The target is nicotinamide-nucleotide adenylyltransferase from Thermoproteaceae.

Target sequence: MRPLFIGRFQPVHLGHLSAIEWVLKQDGVDRVIVGIGSSNQSFTFKNPFTAGERIDMLTEALDSINVKYSICTIPDTGGLASIWFSYVRNYCPSFDLIYSNDEFTRLALSYWKIPVFNTPLFNKEKLSGTNIRLLMALGKKEWTSLVPEPVREFIERINGVERVRKLAVIEGVVKE

Starting minibinder: MSDEEILERFRERALEKADEMLENFDNGEGDEETGKKMTPAEREAFEKARREILAYGDDDEDDDPVISALVVIYDWFDN

Predicted structure:
């Protein structure tokens, strides 16, 4: 069985890895398909990393825990959320069921009566993309303990913390 | 921009977002773009986060509580 696990991975964090490991322990699962949602969004505070950067970070993280996986990218529909499942079918390899803890994903797929299953949440108050990006923007080093070590190294290498900080400042001006 | 200035900007934005959503809930309305409605438990969490953000001062040495409160507000709109 090949579940599709959908997230934005902005960035991938230890909660995502724990959820993926849990999925791989379910009966009959031989590999996980990791679907990068909002793959056509980047360089915003909500979505600072490109799809390519997120693929690289996921690859290093998942290789470090030695699991069987495939990665695909699923772009947003540009405001037409009701057709987003057709994008899933177009961009993803074959899958048998969908895991996501994102309520917006569940709502969009419910229009097609496609069930979305939850995973356990692992320290969700700390292990969230929002918390990690806020810590980066505020100069707090605590984010480094919330991501896999290869992901921390990747983010530092691309100067990703400074990117997130600058995006936070820019959006404060723009959203006014 | 200093870390403190960035934190102040996040606090101001979070208060604006929280005031809007609490007003929408009190008027029986959902989010203006998505129609998403807060549950009473979510409303209580927003109000608590709002109070924590308002209570934060420049001379507070521990900013973990205000960052946690910001996460409550921003997660609502980010996810």

All structures and effects on binding described here are computed predictions, and none is a laboratory measurement.

Problem. The binder's M1 rests against target V169, and its backbone hydrogen-bonds to target R165. What does M1Y do?

Solution. The mutant ranks about level with the start, which remains the running best. Tyrosine keeps both contacts and also reaches target V173. A backbone bond needs no particular side chain, which may explain the tolerance.

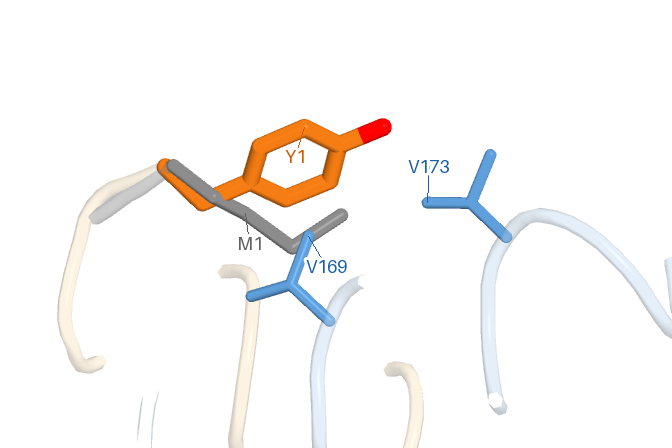
M1Y beside target V169 and V173, with the old side chain gray, the new one orange and target residues blue. These views use one predicted model apiece and draw its polar contacts as dashes; only those that persist from model to model count as bonds in the text.

Problem. In binder helix 1, D3 touches target L138 and forms a salt bridge with target R165, while R13 grazes target E171, K175 and E176. In helix 3, V71 lies against target N131. How does D3L/R13W/V71H fare?

Solution. It is predicted to bind far worse and is dropped. No reliable placement on the target emerges. Lost charges or added bulk could be responsible, but the swaps cannot be judged separately.

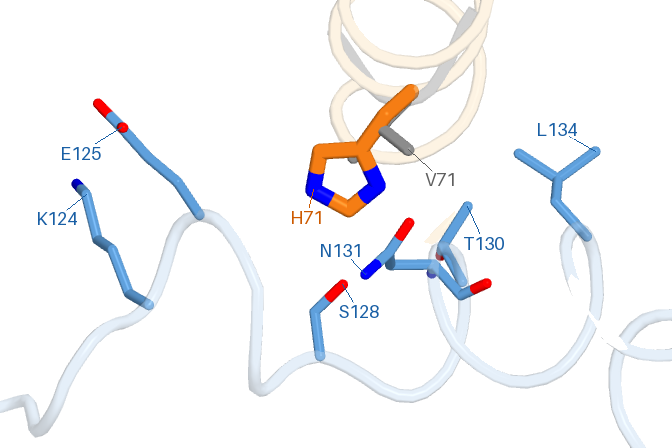
V71H, overlaid on the earlier pose, near target S128, T130 and N131.

Problem. Suppose only the binder's D3 changes, with its contacts to target L138 and R165 at stake. What follows from D3P?

Solution. Predicted binding hardly changes, and D3 stays. Proline only brushes target L138, and both the salt bridge and binder M1's bond to target R165 disappear. These polar links seem dispensable, and proline is often tolerated at the start of a helix.

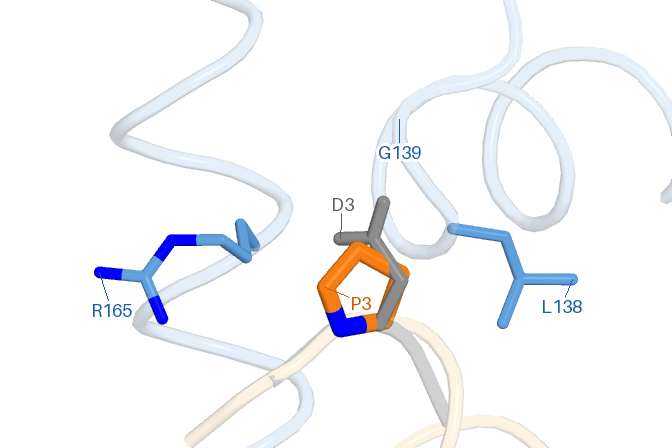
D3P with target L138, G139 and R165.

Problem. In binder helix 3, I67 sits against target L135, L138 and K140, and L70 skims target L134. The binder's terminal N79 lightly touches target R8, D102 and F104. What about I67E/L70F/N79Y?

Solution. This mutant ranks far lower and is discarded. Its position on the target is too uncertain to read contacts from. A charge pressed against two leucines is a plausible cost, though either new ring could also interfere.

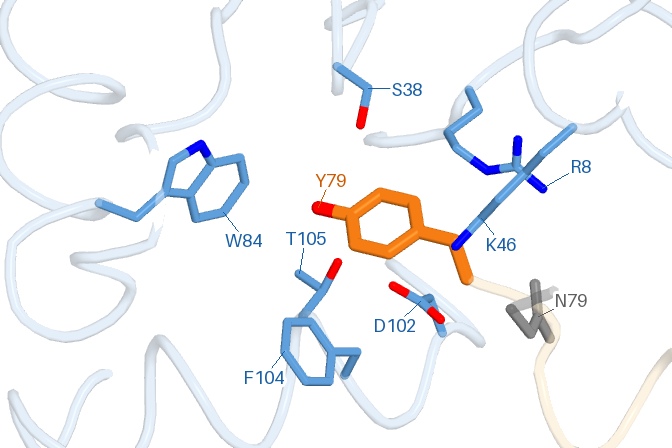
N79Y, overlaid on the earlier pose, near target R8, D102 and F104.

Problem. In binder helix 1, R9 hydrogen-bonds to the backbone of target G172, and F10 nestles among target F45, L134, A137, L138 and A168. Binder V71 meets target N131. Where does R9G/F10L/V71D rank?

Solution. It ranks lower, so the running best stands. Glycine loses touch with the target, aspartate still meets target N131, and leucine reaches only target L138. Binder I6 also parts from target R165. An underfilled hydrophobic pocket is a likely contributor, although no swap is isolated.

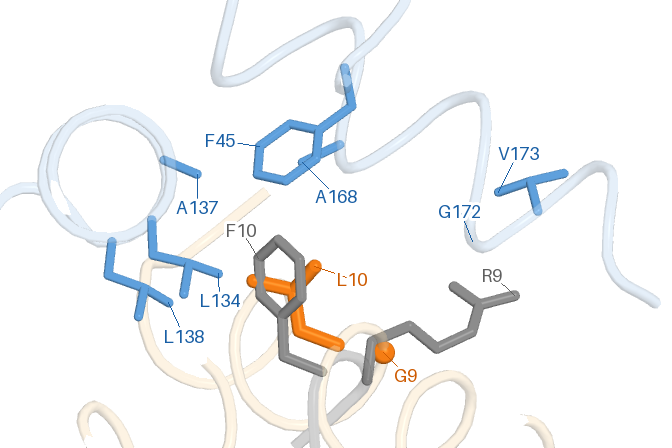
F10L and R9G with target F45, L134, L138 and G172.

Problem. Binder F10 occupies that pocket, I67 covers target L135, L138 and K140, and D63 in helix 3 pairs with the charge of target K140. What comes of F10Q/D63G/I67A?

Solution. Binding is predicted to be far worse, and nothing is kept. No dependable complex forms in the prediction. The swaps plausibly strip hydrophobic surface from both contacting helices, while glycine removes a charge and may loosen helix 3.

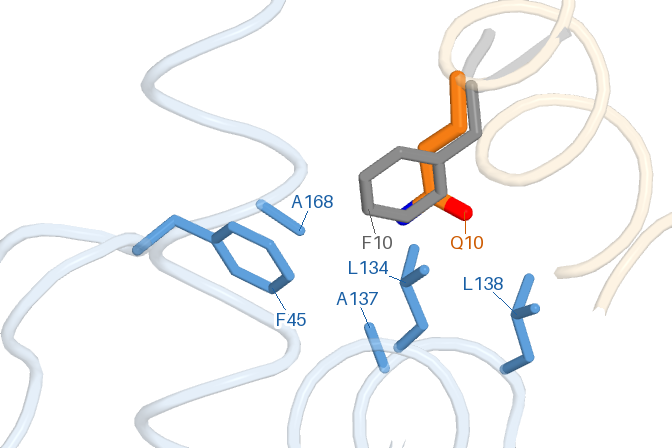
F10Q, overlaid on the earlier pose, among target F45, L134, A137, L138 and A168.

Problem. At the end of binder helix 3, D78 forms salt bridges with target R8 and R133, hydrogen-bonds to target T130, leans on target K46, and bonds through its backbone to target R8 and K46. Binder F77 grazes that lysine, and M1 meets target R165 and V169. How does M1S/F77N/D78N compare?

Solution. It ranks far lower and is set aside. Binder S1 makes no lasting contact, N77 and N78 touch the target only faintly, and I67 loses target L135 and K140. Asparagine resembles aspartate in shape but lacks its charge, so the target's basic patch may need an acid, though the other swaps could share the blame.

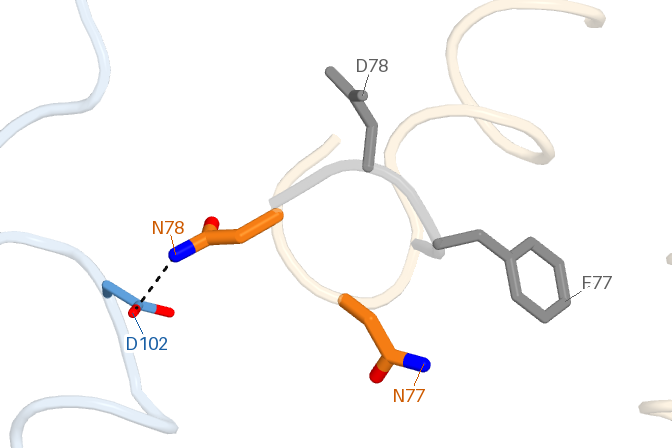
D78N and F77N near target D102, with the old binder overlaid on the new pose.

Problem. Binder V71 lies against target N131. What happens with V71N alone?

Solution. The mutant is predicted to bind better and becomes the running best. Asparagine keeps the contact and adds hydrogen bonds to target S128 and the backbone of target N131, although binder D78 loses its salt bridge to target R8. An amide can both donate and accept hydrogen bonds, which probably suits this polar stretch better than valine's methyl groups.

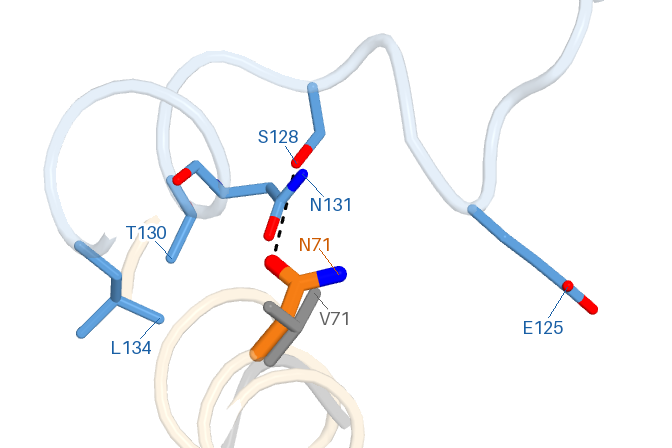
V71N with target E125, S128, T130 and N131.

Problem. E44, in binder helix 2, has no persistent contact with the target. Does E44D matter?

Solution. The rank is essentially unchanged, and the swap is not adopted here. Aspartate keeps the charge and likewise stays clear of the target.

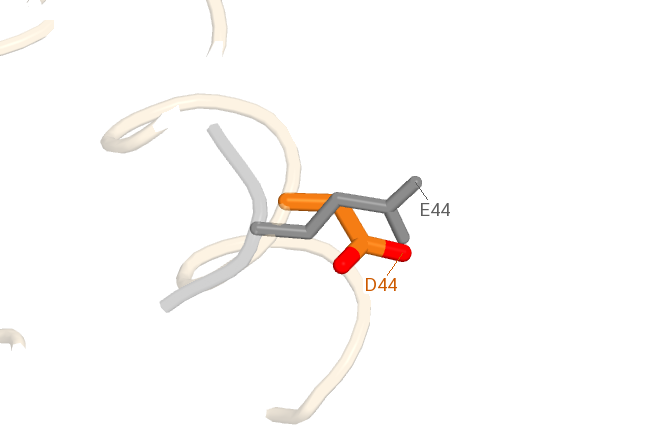
E44D, with no target residue near enough to draw.

Problem. Binder Y74, in helix 3, skims target T130 and L134. D78 engages target K46, T130 and R133, and N79 brushes target D102 and F104. What does Y74L/D78W/N79F bring?

Solution. Predicted binding is far worse, leaving the running best in place. Leucine settles against target L134 and phenylalanine makes only glancing contacts, while tryptophan keeps target K46 but loses T130 and R133. Binder F10 and I67 also shed contacts, despite gains at D3 and N71. This again suggests a need for the acid at position 78, without isolating it.

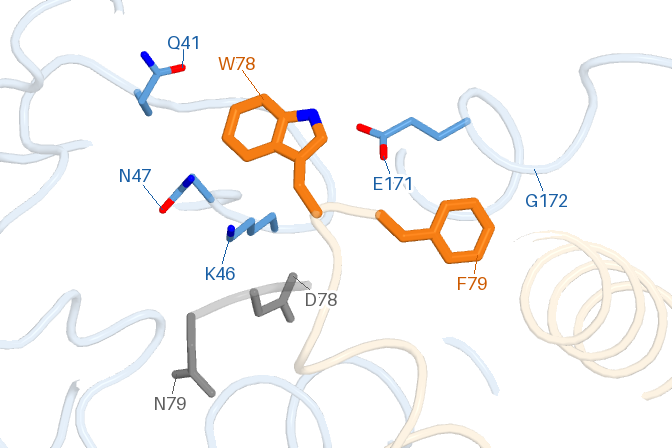
D78W and N79F near target K46, E171 and G172, with the old binder overlaid on the new pose.

Problem. In the running best, binder R9 only grazes target G172 and V173. N27 in helix 1 and S68 in helix 3 have no regular target partner. How does R9G/N27K/S68A turn out?

Solution. It ranks higher, and all three swaps join the running best. None of the new residues holds a contact with the target, so the contacts do not explain the gain.

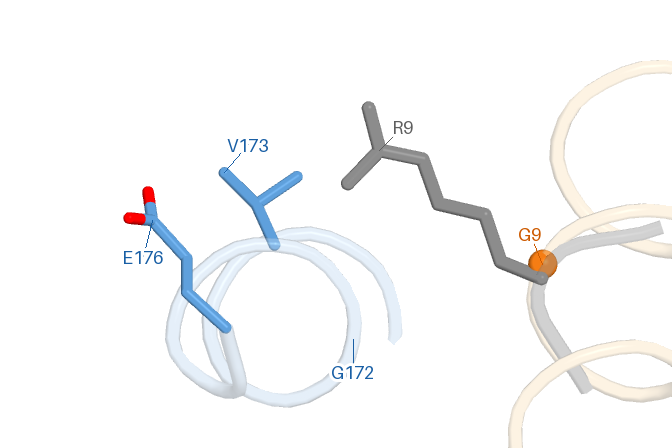
R9G with target G172, V173 and E176.

Problem. Binder I6, in helix 1, rests on target L138, R165 and V169. N71 hydrogen-bonds to target S128 and N131, and F77 brushes target K46. What is the effect of I6V/N71L/F77N?

Solution. The mutant is predicted to bind far worse and is rejected. Valine trades target V169 for V174, and leucine touches target T130 and N131 without hydrogen bonds. New links appear, including a backbone bond from binder N77 to target K46 and salt bridges to target R8 and K175, but apparently cannot compensate. Losing the amide at position 71 is one plausible cause.

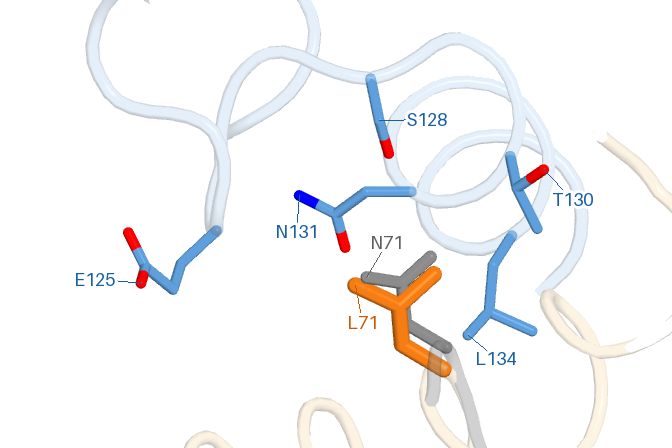
N71L with target E125, S128, T130 and N131.

Problem. Binder E4 in helix 1, and E42 and E44 in helix 2, make no sustained target contact. Where does E4Q/E42D/E44D land?

Solution. It ranks higher and takes over as the running best. The new residues also stay off the target, so their contacts offer no explanation. E44D alone made little difference earlier, which hints at the other swaps or the combination.

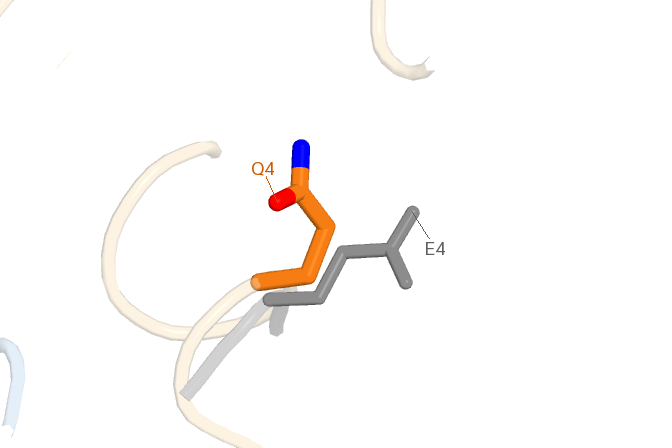
E4Q, with no target residue within drawing range.

Problem. Binder F10 still fills the pocket around target F45 and L138, while T34 in a loop and R51 in helix 2 lack steady target partners. What does F10L/T34S/R51A do?

Solution. Predicted binding is worse, and the swaps are left behind. Leucine again reaches only target L138, and the other new residues remain off the interface. Binder I6 gains target A137, but I67 loses target L135 and N71 its bond to target S128. The smaller side chain in the pocket is the likeliest cause.

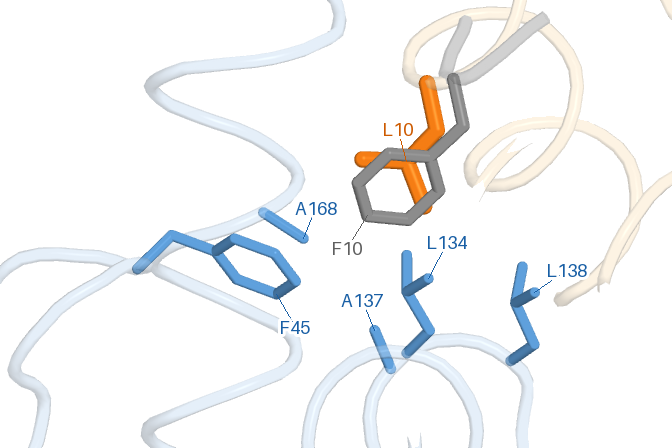
F10L among target F45, L134, A137, L138 and A168.

Problem. The ring of binder F10 touches target F45, L134, A137, L138 and A168. How does the single swap F10I fare?

Solution. It ranks lower, so phenylalanine stays. Isoleucine retains target L134, L138 and A168 but misses F45 and A137. Binder I6 loses target L138 and N71 loses target S128, while E16 gains a salt bridge to target K175. With position 10 isolated, hydrophobicity alone looks insufficient: the pocket seems to prefer the reach and flat face of an aromatic ring.

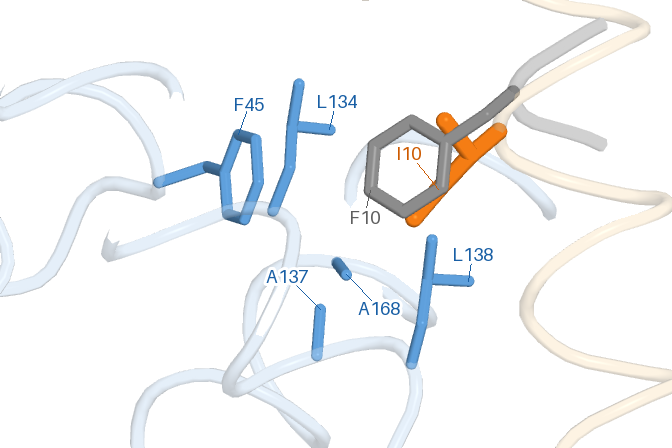
F10I among target F45, L134, A137, L138 and A168.

Problem. Binder R13, a helical turn from F10 in its pocket, now hydrogen-bonds to the backbone of target E171. Binder N71 bonds to target S128 and the backbones of target E125 and N131. What about F10L/R13K/N71T?

Solution. This mutant ranks far lower and is not kept. Lysine preserves the bond to target E171, but leucine contacts only target L138. Threonine touches target T130 and bonds to target N131, yet misses E125 and S128, perhaps because it is shorter. Losses at two separate sites may add up.

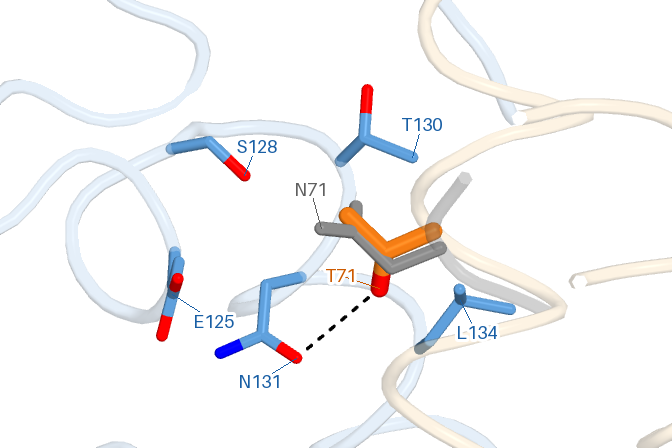
N71T with target E125, S128, T130 and N131.

Problem. With binder F10 in the pocket, R13 bonded to target E171 and L70 skimming target L134, what results from F10N/R13M/L70V?

Solution. It is predicted to bind far worse, and the running best holds. The binder cannot be placed with confidence. A small polar residue in the hydrophobic pocket is a likely cost, though methionine also gives up arginine's hydrogen-bonding group and valine may alter the binder's own packing.

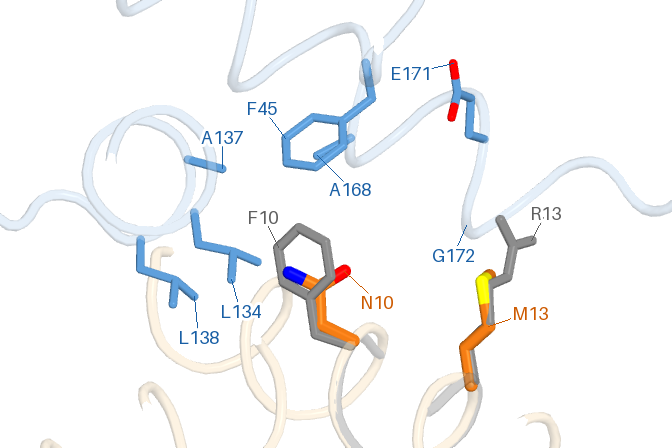
F10N and R13M, overlaid on the earlier pose, near target F45, L134, L138 and E171.

The best design overall carries E4Q/R9G/N27K/E42D/E44D/S68A/V71N. It ranks far higher than the start, and its interface is predicted with confidence.

Final sequence: MSDQEILEGFRERALEKADEMLENFDKGEGDEETGKKMTPADRDAFEKARREILAYGDDDEDDDPVIAALNVIYDWFDN

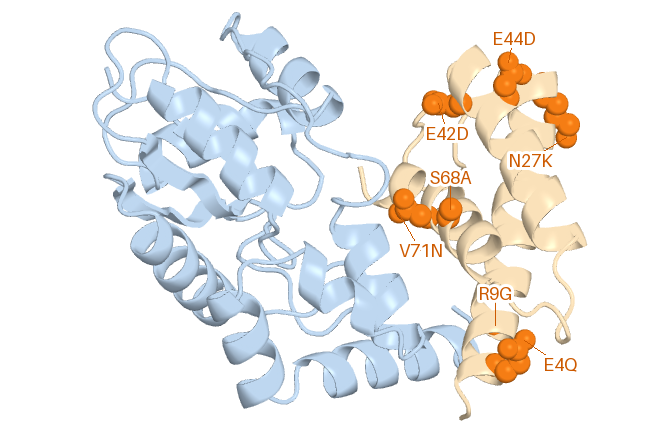
The whole final complex, with the target pale blue, the binder pale orange and side chains that differ from the start as orange spheres.

The predictions favor a hydrophobic center with polar contacts beside it. Binder position 10 does best with phenylalanine, which spans target F45, L134, A137, L138 and A168. Around it, the aliphatic side chains of binder I6, L7 and I67 converge on target L138.

Along binder helix 3, the predictions favor asparagine at 71, bonding to target S128 and the nearby backbone. They also appear to favor aspartate at 78, facing target K46, T130 and R133, though that evidence comes from combined swaps. Binder R13, D63 and D75 add polar links to target E171, K140 and T130 respectively, but their individual worth is untested. Binder positions 1 and 3 tolerate the single swaps tried, and changes away from the interface can help for reasons the contacts do not reveal.

The changes to avoid, according to the predictions, are a smaller or polar side chain at binder position 10 and, less certainly, shrinking or charging I67, replacing the amide at 71, or removing the negative charge at 78.